Design review of a minibinder against an Idiomarinaceae carrier domain-containing protein

The starting design is a 76-residue minibinder that lays two helices against a carrier domain-containing protein from Idiomarinaceae. All structures and binding changes described here are computed predictions, with nothing measured in the lab.

Target sequence, possibly one domain of the protein: MTIREHQLEQMIRDVMDEVAAETGRETLNQIDSQTLLAESGLDSLGLAIVMARLETRLGFDPFARTSDAQFPRTFSELVALYRRQL

Starting binder sequence: LREIKRRIKDLKDLLKQVIRGRKETKRKVKEAKKEGASPGTLAKAENLLNEFKRAERRVKKFIARAERELARARNQ

The two are predicted to dock like this:
């Protein structure tokens, strides 16, 4: 569980870096669990693409079975969306 | 209440950006086909188009959820 969680966090960081590079941004700032996604250097559009790409990479949509999930505001919230499905 | 309204506004602004991105990407796919781009290049463009389509649907759902939350808050 902990090892899988660390792999998930790294995958999410990697996808965030990929999308940032594709939108002409430099490397994102150091991200920890409390980092607001808006302050990471990735805008809301980029984050929406990150989640779409994660769906492809992970093979599931974290929002398909829950009607109450909200657009994540922190890195920990983003990770939690996908961790619940593991 | 004010935070829910701000979230809805931000999500609607995001939706406009996502729609613009989908349209721009669709145009790029058409240009790539017309110019005979390699299968790999075309696949990348089509994947990005699909990502924008998924993002658009998801943002619309977030807006709907936030509007329901606003309605509940006003009825409390």
């Amino acid at each position: 569980m902990t090892i899988r969680e660390h792999q998930l966090e790294q995958m999410i960081r990697d996808v965030m870096d990929e999308v940032a590079a594709e939108t002409g941004r430099e490397t994102l700032n150091q991200i920890d669990s409390q980092t607001l996604l808006a302050e990471s250097g990735l805008d809301s559009l980029g984050l929406a693409i990150v989640m779409a790409r994660l769906e492809t990479r992970l093979g599931f949509d974290p929002f398909a079975r829950t009607s109450d999930a909200q657009f994540p505001r922190t890195f920990s919230e983003l990770v939690a969306l996908y961790r619940r499905q593991l | 209440l004010r935070e829910i309204k701000r979230r809805i506004k931000d999500l609607k602004d995001l939706l406009k950006q996502v729609i613009r991105g989908r349209k721009e990407t669709k145009r790029k796919v058409k240009e790539a086909k017309k110019e005979g781009a390699s299968p790999g290049t075309l696949a990348k463009a089509e994947n990005l188009l699909n990502e924008f389509k998924r993002a658009e649907r998801r943002v619309k759902k977030f807006i709907a959820r936030a509007e329901r939350e606003l309605a509940r808050a006003r009825n409390q």

On the binder's first helix, L11, L14, Q17 and V18 cover a patch formed by target S44, L45 and F71. On the second, binder F52, A55 and F62 meet target L45, A48, I49 and F63, while binder E51, R54, R58 and R65 supply salt bridges and hydrogen bonds. Each mutant is made from and compared with the reference, meaning the best design so far, initially this one.

1. R54→N replaces a second-helix arginine that rests against target A52 and hydrogen-bonds to target T56. With this substitution in place, the binder is predicted to bind far more loosely, and the reference stays. The mutant cannot be placed reliably on the target. Asparagine is probably too short to cover the alanine and still reach the threonine.

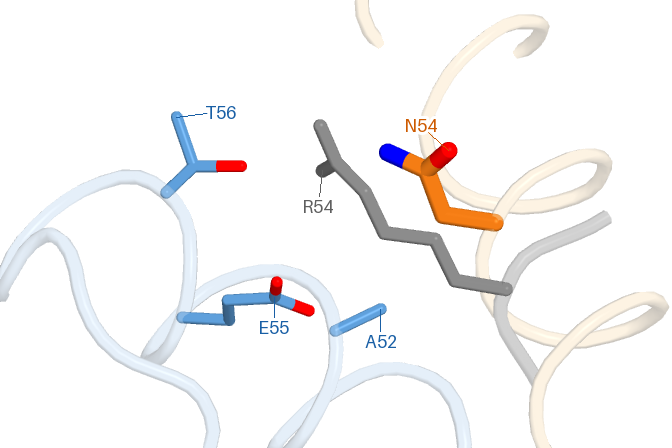
R54→N beside target A52, E55 and T56, with the old side chain in gray, the new one in orange and target residues in blue. Dashes in these pictures mark polar contacts in a single prediction; the description keeps to bonds found in a majority of the models.

2. R68→E reverses the charge of a second-helix residue that has no consistent contact with the target. It likely makes the binder neither tighter nor looser than the reference, and is not kept. The glutamate also finds no partner, which may explain the tolerance. Elsewhere, binder R7 gains a hydrogen bond to target Q70 without evident benefit.

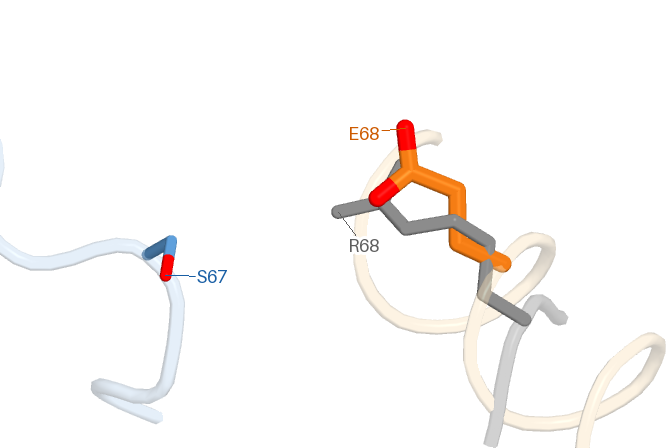
R68→E, shown with target S67.

3. R7→S shortens a first-helix residue that only grazes target Q70. This mutant is predicted to bind about as strongly as the reference, which stands. The serine makes no lasting contact, and binder R65 loses its hydrogen bond to the backbone of target T66. Neither lost interaction seems to contribute much here.

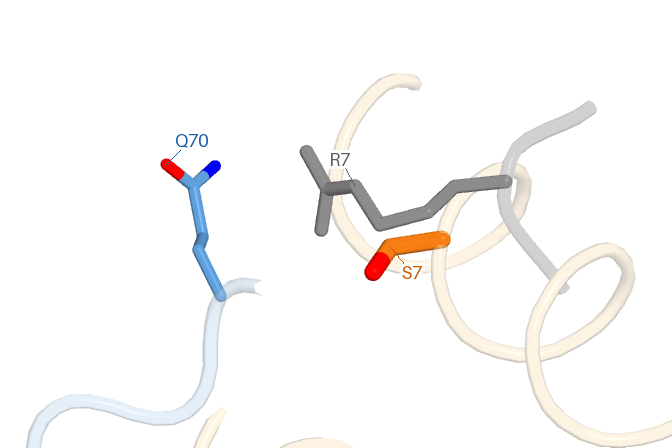
R7→S, shown with target Q70.

4. F52→Y adds a hydroxyl to a second-helix ring that lies against target L45 and I49. According to the structural model, the substitution increases binding, and this mutant becomes the reference. The tyrosine keeps the contact with target I49, gives up L45 and shows no new hydrogen bond, so the contacts do not explain the gain. A ring with a polar tip may simply suit a partly exposed site.

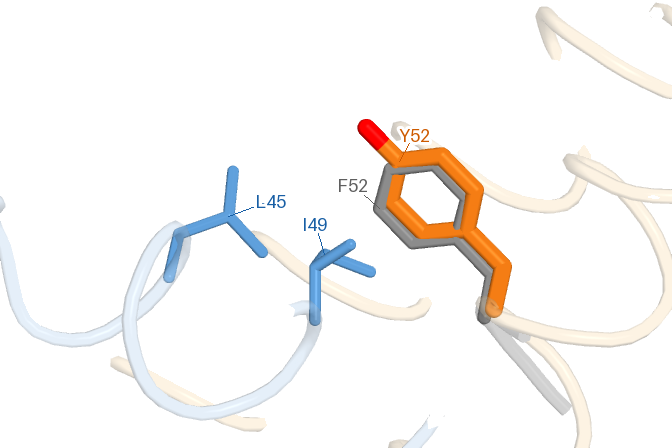
F52→Y beside target L45 and I49.

5. R57→N removes a positive charge from the second helix, at a position that does not steadily engage the target. With asparagine there, the binder is expected to bind much as before, and the arginine is retained. The new side chain also stays clear of the target, so there is probably little to gain or lose in this background.

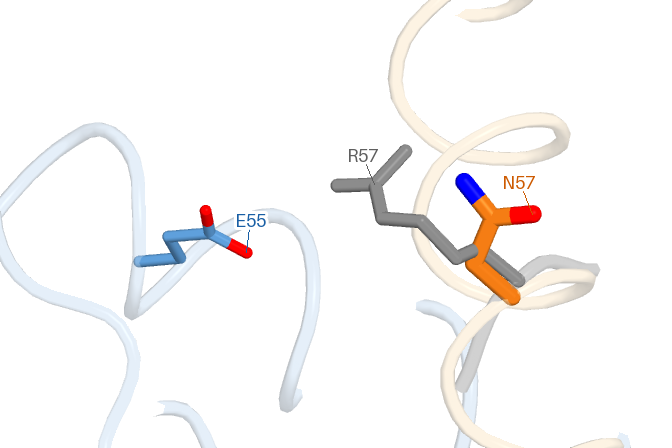
R57→N, shown with target E55.

6. Q17→F puts an aromatic ring on the first helix, where the reference's glutamine just brushes target L45. It likely makes the binder far looser than the reference, and is dropped. No dependable binding arrangement emerges. A nearby leucine might seem to invite a hydrophobic partner, but a rigid, wholly nonpolar ring may fit this site less well than a flexible chain with a polar end.

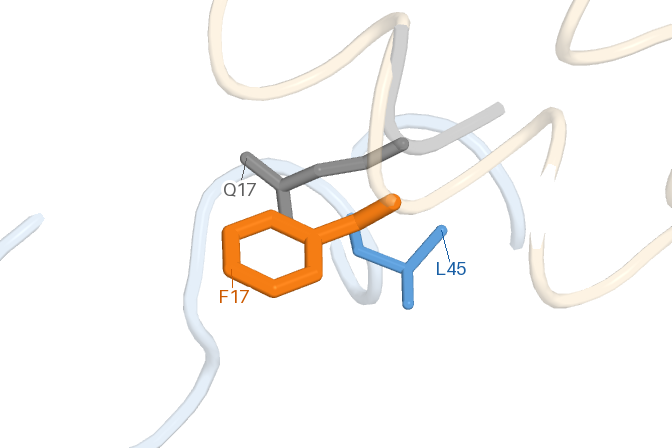
Q17→F beside target L45.

7. E51→W replaces a second-helix glutamate that lies along target R53 and forms a salt bridge with it. This mutant is predicted to bind much more weakly than the reference, so the glutamate stays. Its position on the target is uncertain. The likely costs are the lost charge pairing and the difficulty of fitting a bulky indole into the same space.

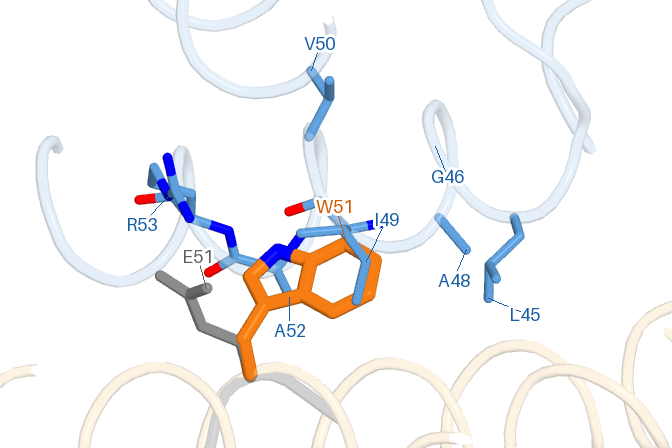
E51→W laid onto the earlier design's pose, with target residues including I49, A52 and R53.

8. L14→Q + Y52→I alters both helices, at a leucine that contacts target S44, L45 and F71 and a tyrosine that contacts target I49. In the model, the pair decreases binding, and neither is carried forward. Binder Q14 trades its packing for a hydrogen bond to the backbone of target S44, while binder I52 touches target L45 and I49. Binder E51, R58 and F62 lose packing against target R53, F63 and Q70 respectively. Binder E51 also approaches the like charge of target E22, and binder R65 gains a hydrogen bond to the backbone of target F63. Poorer hydrophobic coverage is a plausible cause, but this mutant cannot separate the two substitutions.

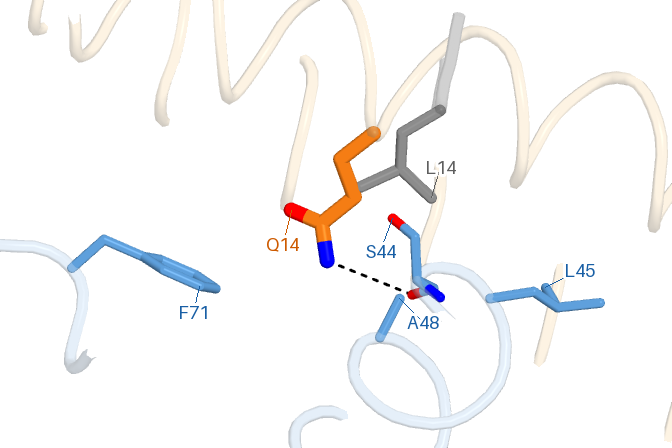
L14→Q beside target S44, L45, A48 and F71.

9. Y52→E puts an acid in place of the binder ring that covers target I49. Once this change is made, the binder is predicted to hold the target far more loosely, and the tyrosine stays. The model finds no convincing complex. A carboxylate probably cannot replace the ring's nonpolar surface, and shedding its water next to an isoleucine would be costly.

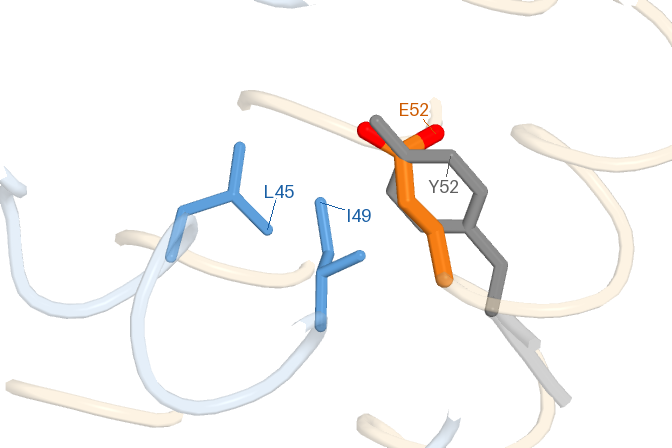
Y52→E beside target L45 and I49.

10. R65→A trims a second-helix arginine that leans on target S67 and hydrogen-bonds to the backbone of target S67 and A69. It likely makes the binder tighter, and the mutant becomes the reference, now carrying F52→Y + R65→A. The alanine only skims target A69, but binder F62 gains packing against that residue. Removing the long side chain may let this target loop settle against the phenylalanine, outweighing the lost hydrogen bonds.

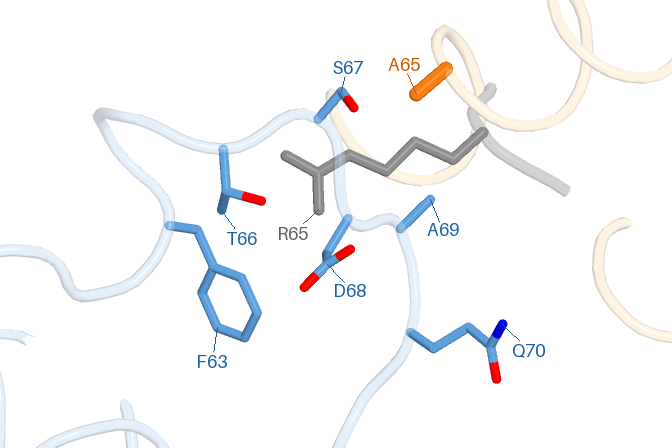
R65→A with target F63 and T66 through Q70.

11. R58→K + F62→W changes two residues a turn apart on the second helix. The arginine forms salt bridges with target E55 and D61 and touches target F63, while the phenylalanine sits among target F63, A69, Q70 and F71. This mutant is predicted to bind far more weakly than the reference, and is set aside. It has no trustworthy placement, although each substitution preserves its chemical class. Tryptophan may be too large, or lysine may fit its site poorly, and the two effects cannot be told apart.

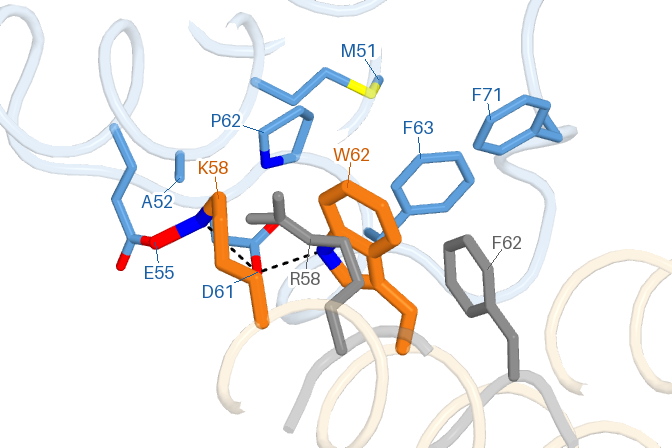
R58→K + F62→W with target residues including E55, D61, F63 and F71.

12. R20→E reverses a charge on the first helix, where the arginine has no regular target partner. According to the model, it leaves binding essentially unaffected, and the reference is unchanged. The glutamate likewise makes no stable contact, which suggests that the position lies outside the interface.

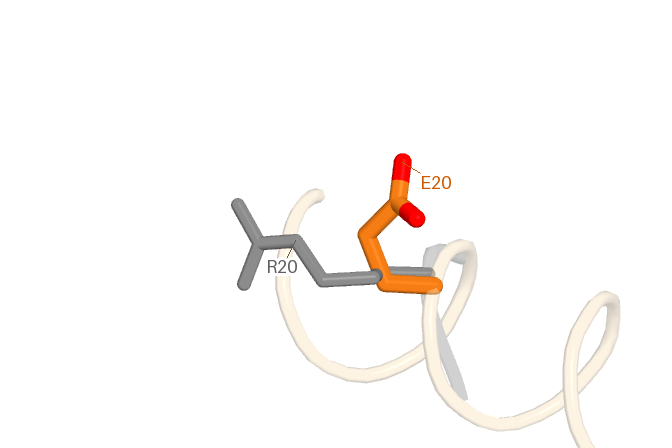
R20→E, with no target residue close enough to be drawn.

13. F62→M substitutes a flexible hydrophobic chain for the binder ring that contacts target F63, A69, Q70 and F71. With methionine in place, the binder is expected to bind more loosely, so phenylalanine is kept. Methionine still reaches target A69, Q70 and F71 but loses F63. That loss suggests that ring-to-ring packing matters here, beyond hydrophobicity alone.

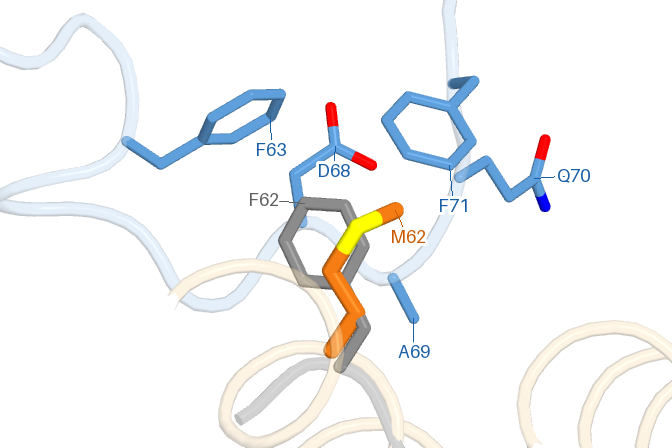
F62→M among target F63, A69, Q70 and F71.

14. L14→Q, this time alone, replaces the first-helix leucine seated against target S44, L45 and F71. It likely makes the binder much looser than the reference, and is not kept. The glutamine touches target S44 and hydrogen-bonds to its backbone, but loses both hydrophobic partners, apparently a poor exchange. The drop is larger than with L14→Q + Y52→I, but the references differ, so this does not show that isoleucine compensates.

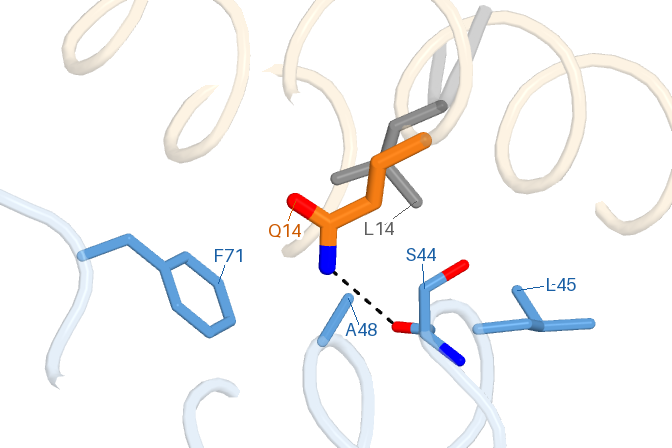
L14→Q, shown with target S44, L45, A48 and F71.

15. Y52→F + F62→K restores the binder's original ring beside target I49 and replaces the ring that meets target F63, A69, Q70 and F71. This mutant is computed to bind far more weakly than the reference, and both substitutions are dropped. No reliable complex is available to inspect. A charge among the target's aromatic rings is probably unfavorable, and undoing the earlier tyrosine gain may add to the loss, though their shares are unknown.

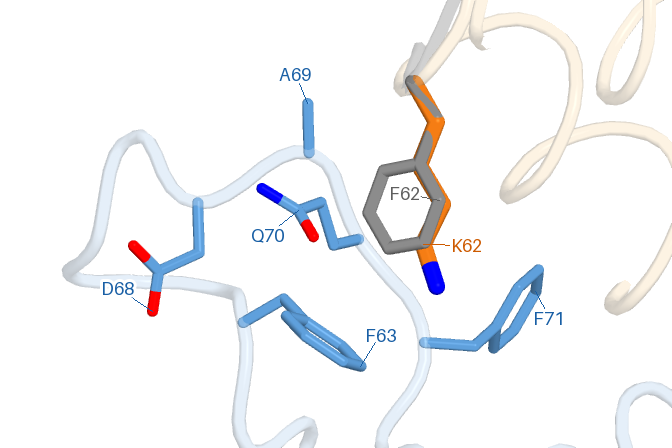
F62→K laid onto the earlier design's pose, with target F63, A69, Q70 and F71.

16. Q17→R + R58→I adds a positive charge to the first helix and removes one from the second. The glutamine lightly contacts target L45, while the old arginine pairs with target E55 and D61 and rests on target F63. According to the structural model, the pair greatly increases binding, and this mutant becomes the reference. Binder R17 lies along target L45 and forms a salt bridge with target D43, and binder I58 fits against target M51 and D61. Binder R57 takes over the salt bridge to target E55, while binder K61 and F62 gain contact with target F63 and P62 respectively. The new charge pair and closer nonpolar packing may both help, but neither substitution is tested alone.

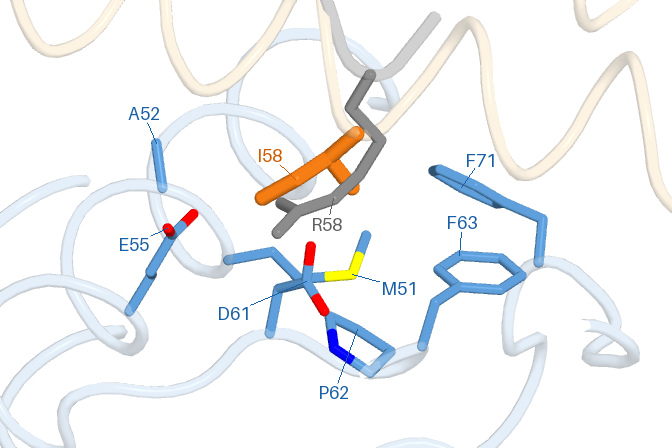
R58→I with target residues including M51, E55, D61 and F63.

The best design overall is mutant 16, which carries Q17→R + F52→Y + R58→I + R65→A. It is predicted to bind far better than the start, with a confidently modelled interface.

Final binder sequence: LREIKRRIKDLKDLLKRVIRGRKETKRKVKEAKKEGASPGTLAKAENLLNEYKRAERIVKKFIAAAERELARARNQ

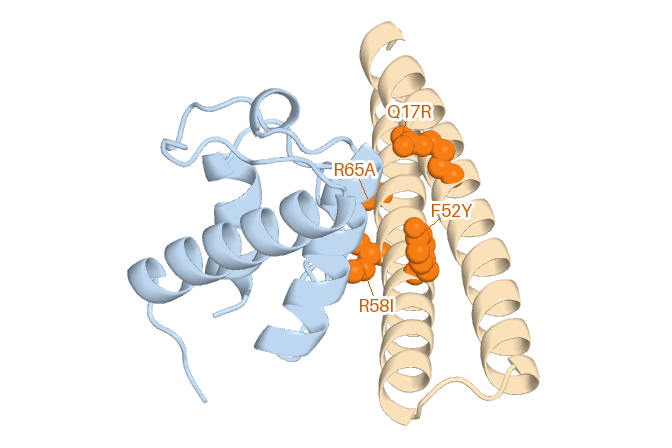
The whole final complex, with the target in pale blue, the binder in pale orange and side chains that differ from the start as orange spheres.

The predictions favor a hydrophobic center built from both helices. Binder L11, L14 and V18 cover the target's L45 and F71 patch, and leucine is strongly preferred to glutamine at binder position 14. Binder A55 sits against target A48, though it is untested, as are binder L11 and V18. Binder position 52 does best with tyrosine against target I49. Binder position 62 does best with phenylalanine, which ends up enclosed by target M51, P62, F63, A69, Q70, F71 and L81.

Around that center, the predictions favor polar side chains that reach a partner: binder E51 to target R53, and binder R54 to target T56. They also favor, as a pair, binder R17 beside target D43 and binder I58 against target M51, along with a small residue at binder position 65. Binder positions 7, 20, 57 and 68 tolerate the substitutions tried, but that freedom may not carry over. In the final model, binder R7 touches target Q70, binder R57 pairs with target E55 and D61, and binder R68 joins binder R72 in pairing with target D68.

The changes to avoid, on these predictions, are glutamine at binder position 14, phenylalanine at 17, tryptophan at 51, glutamate at 52, asparagine at 54 and methionine at 62. Tryptophan and lysine at binder position 62 are also suspect, though each appears only alongside another substitution.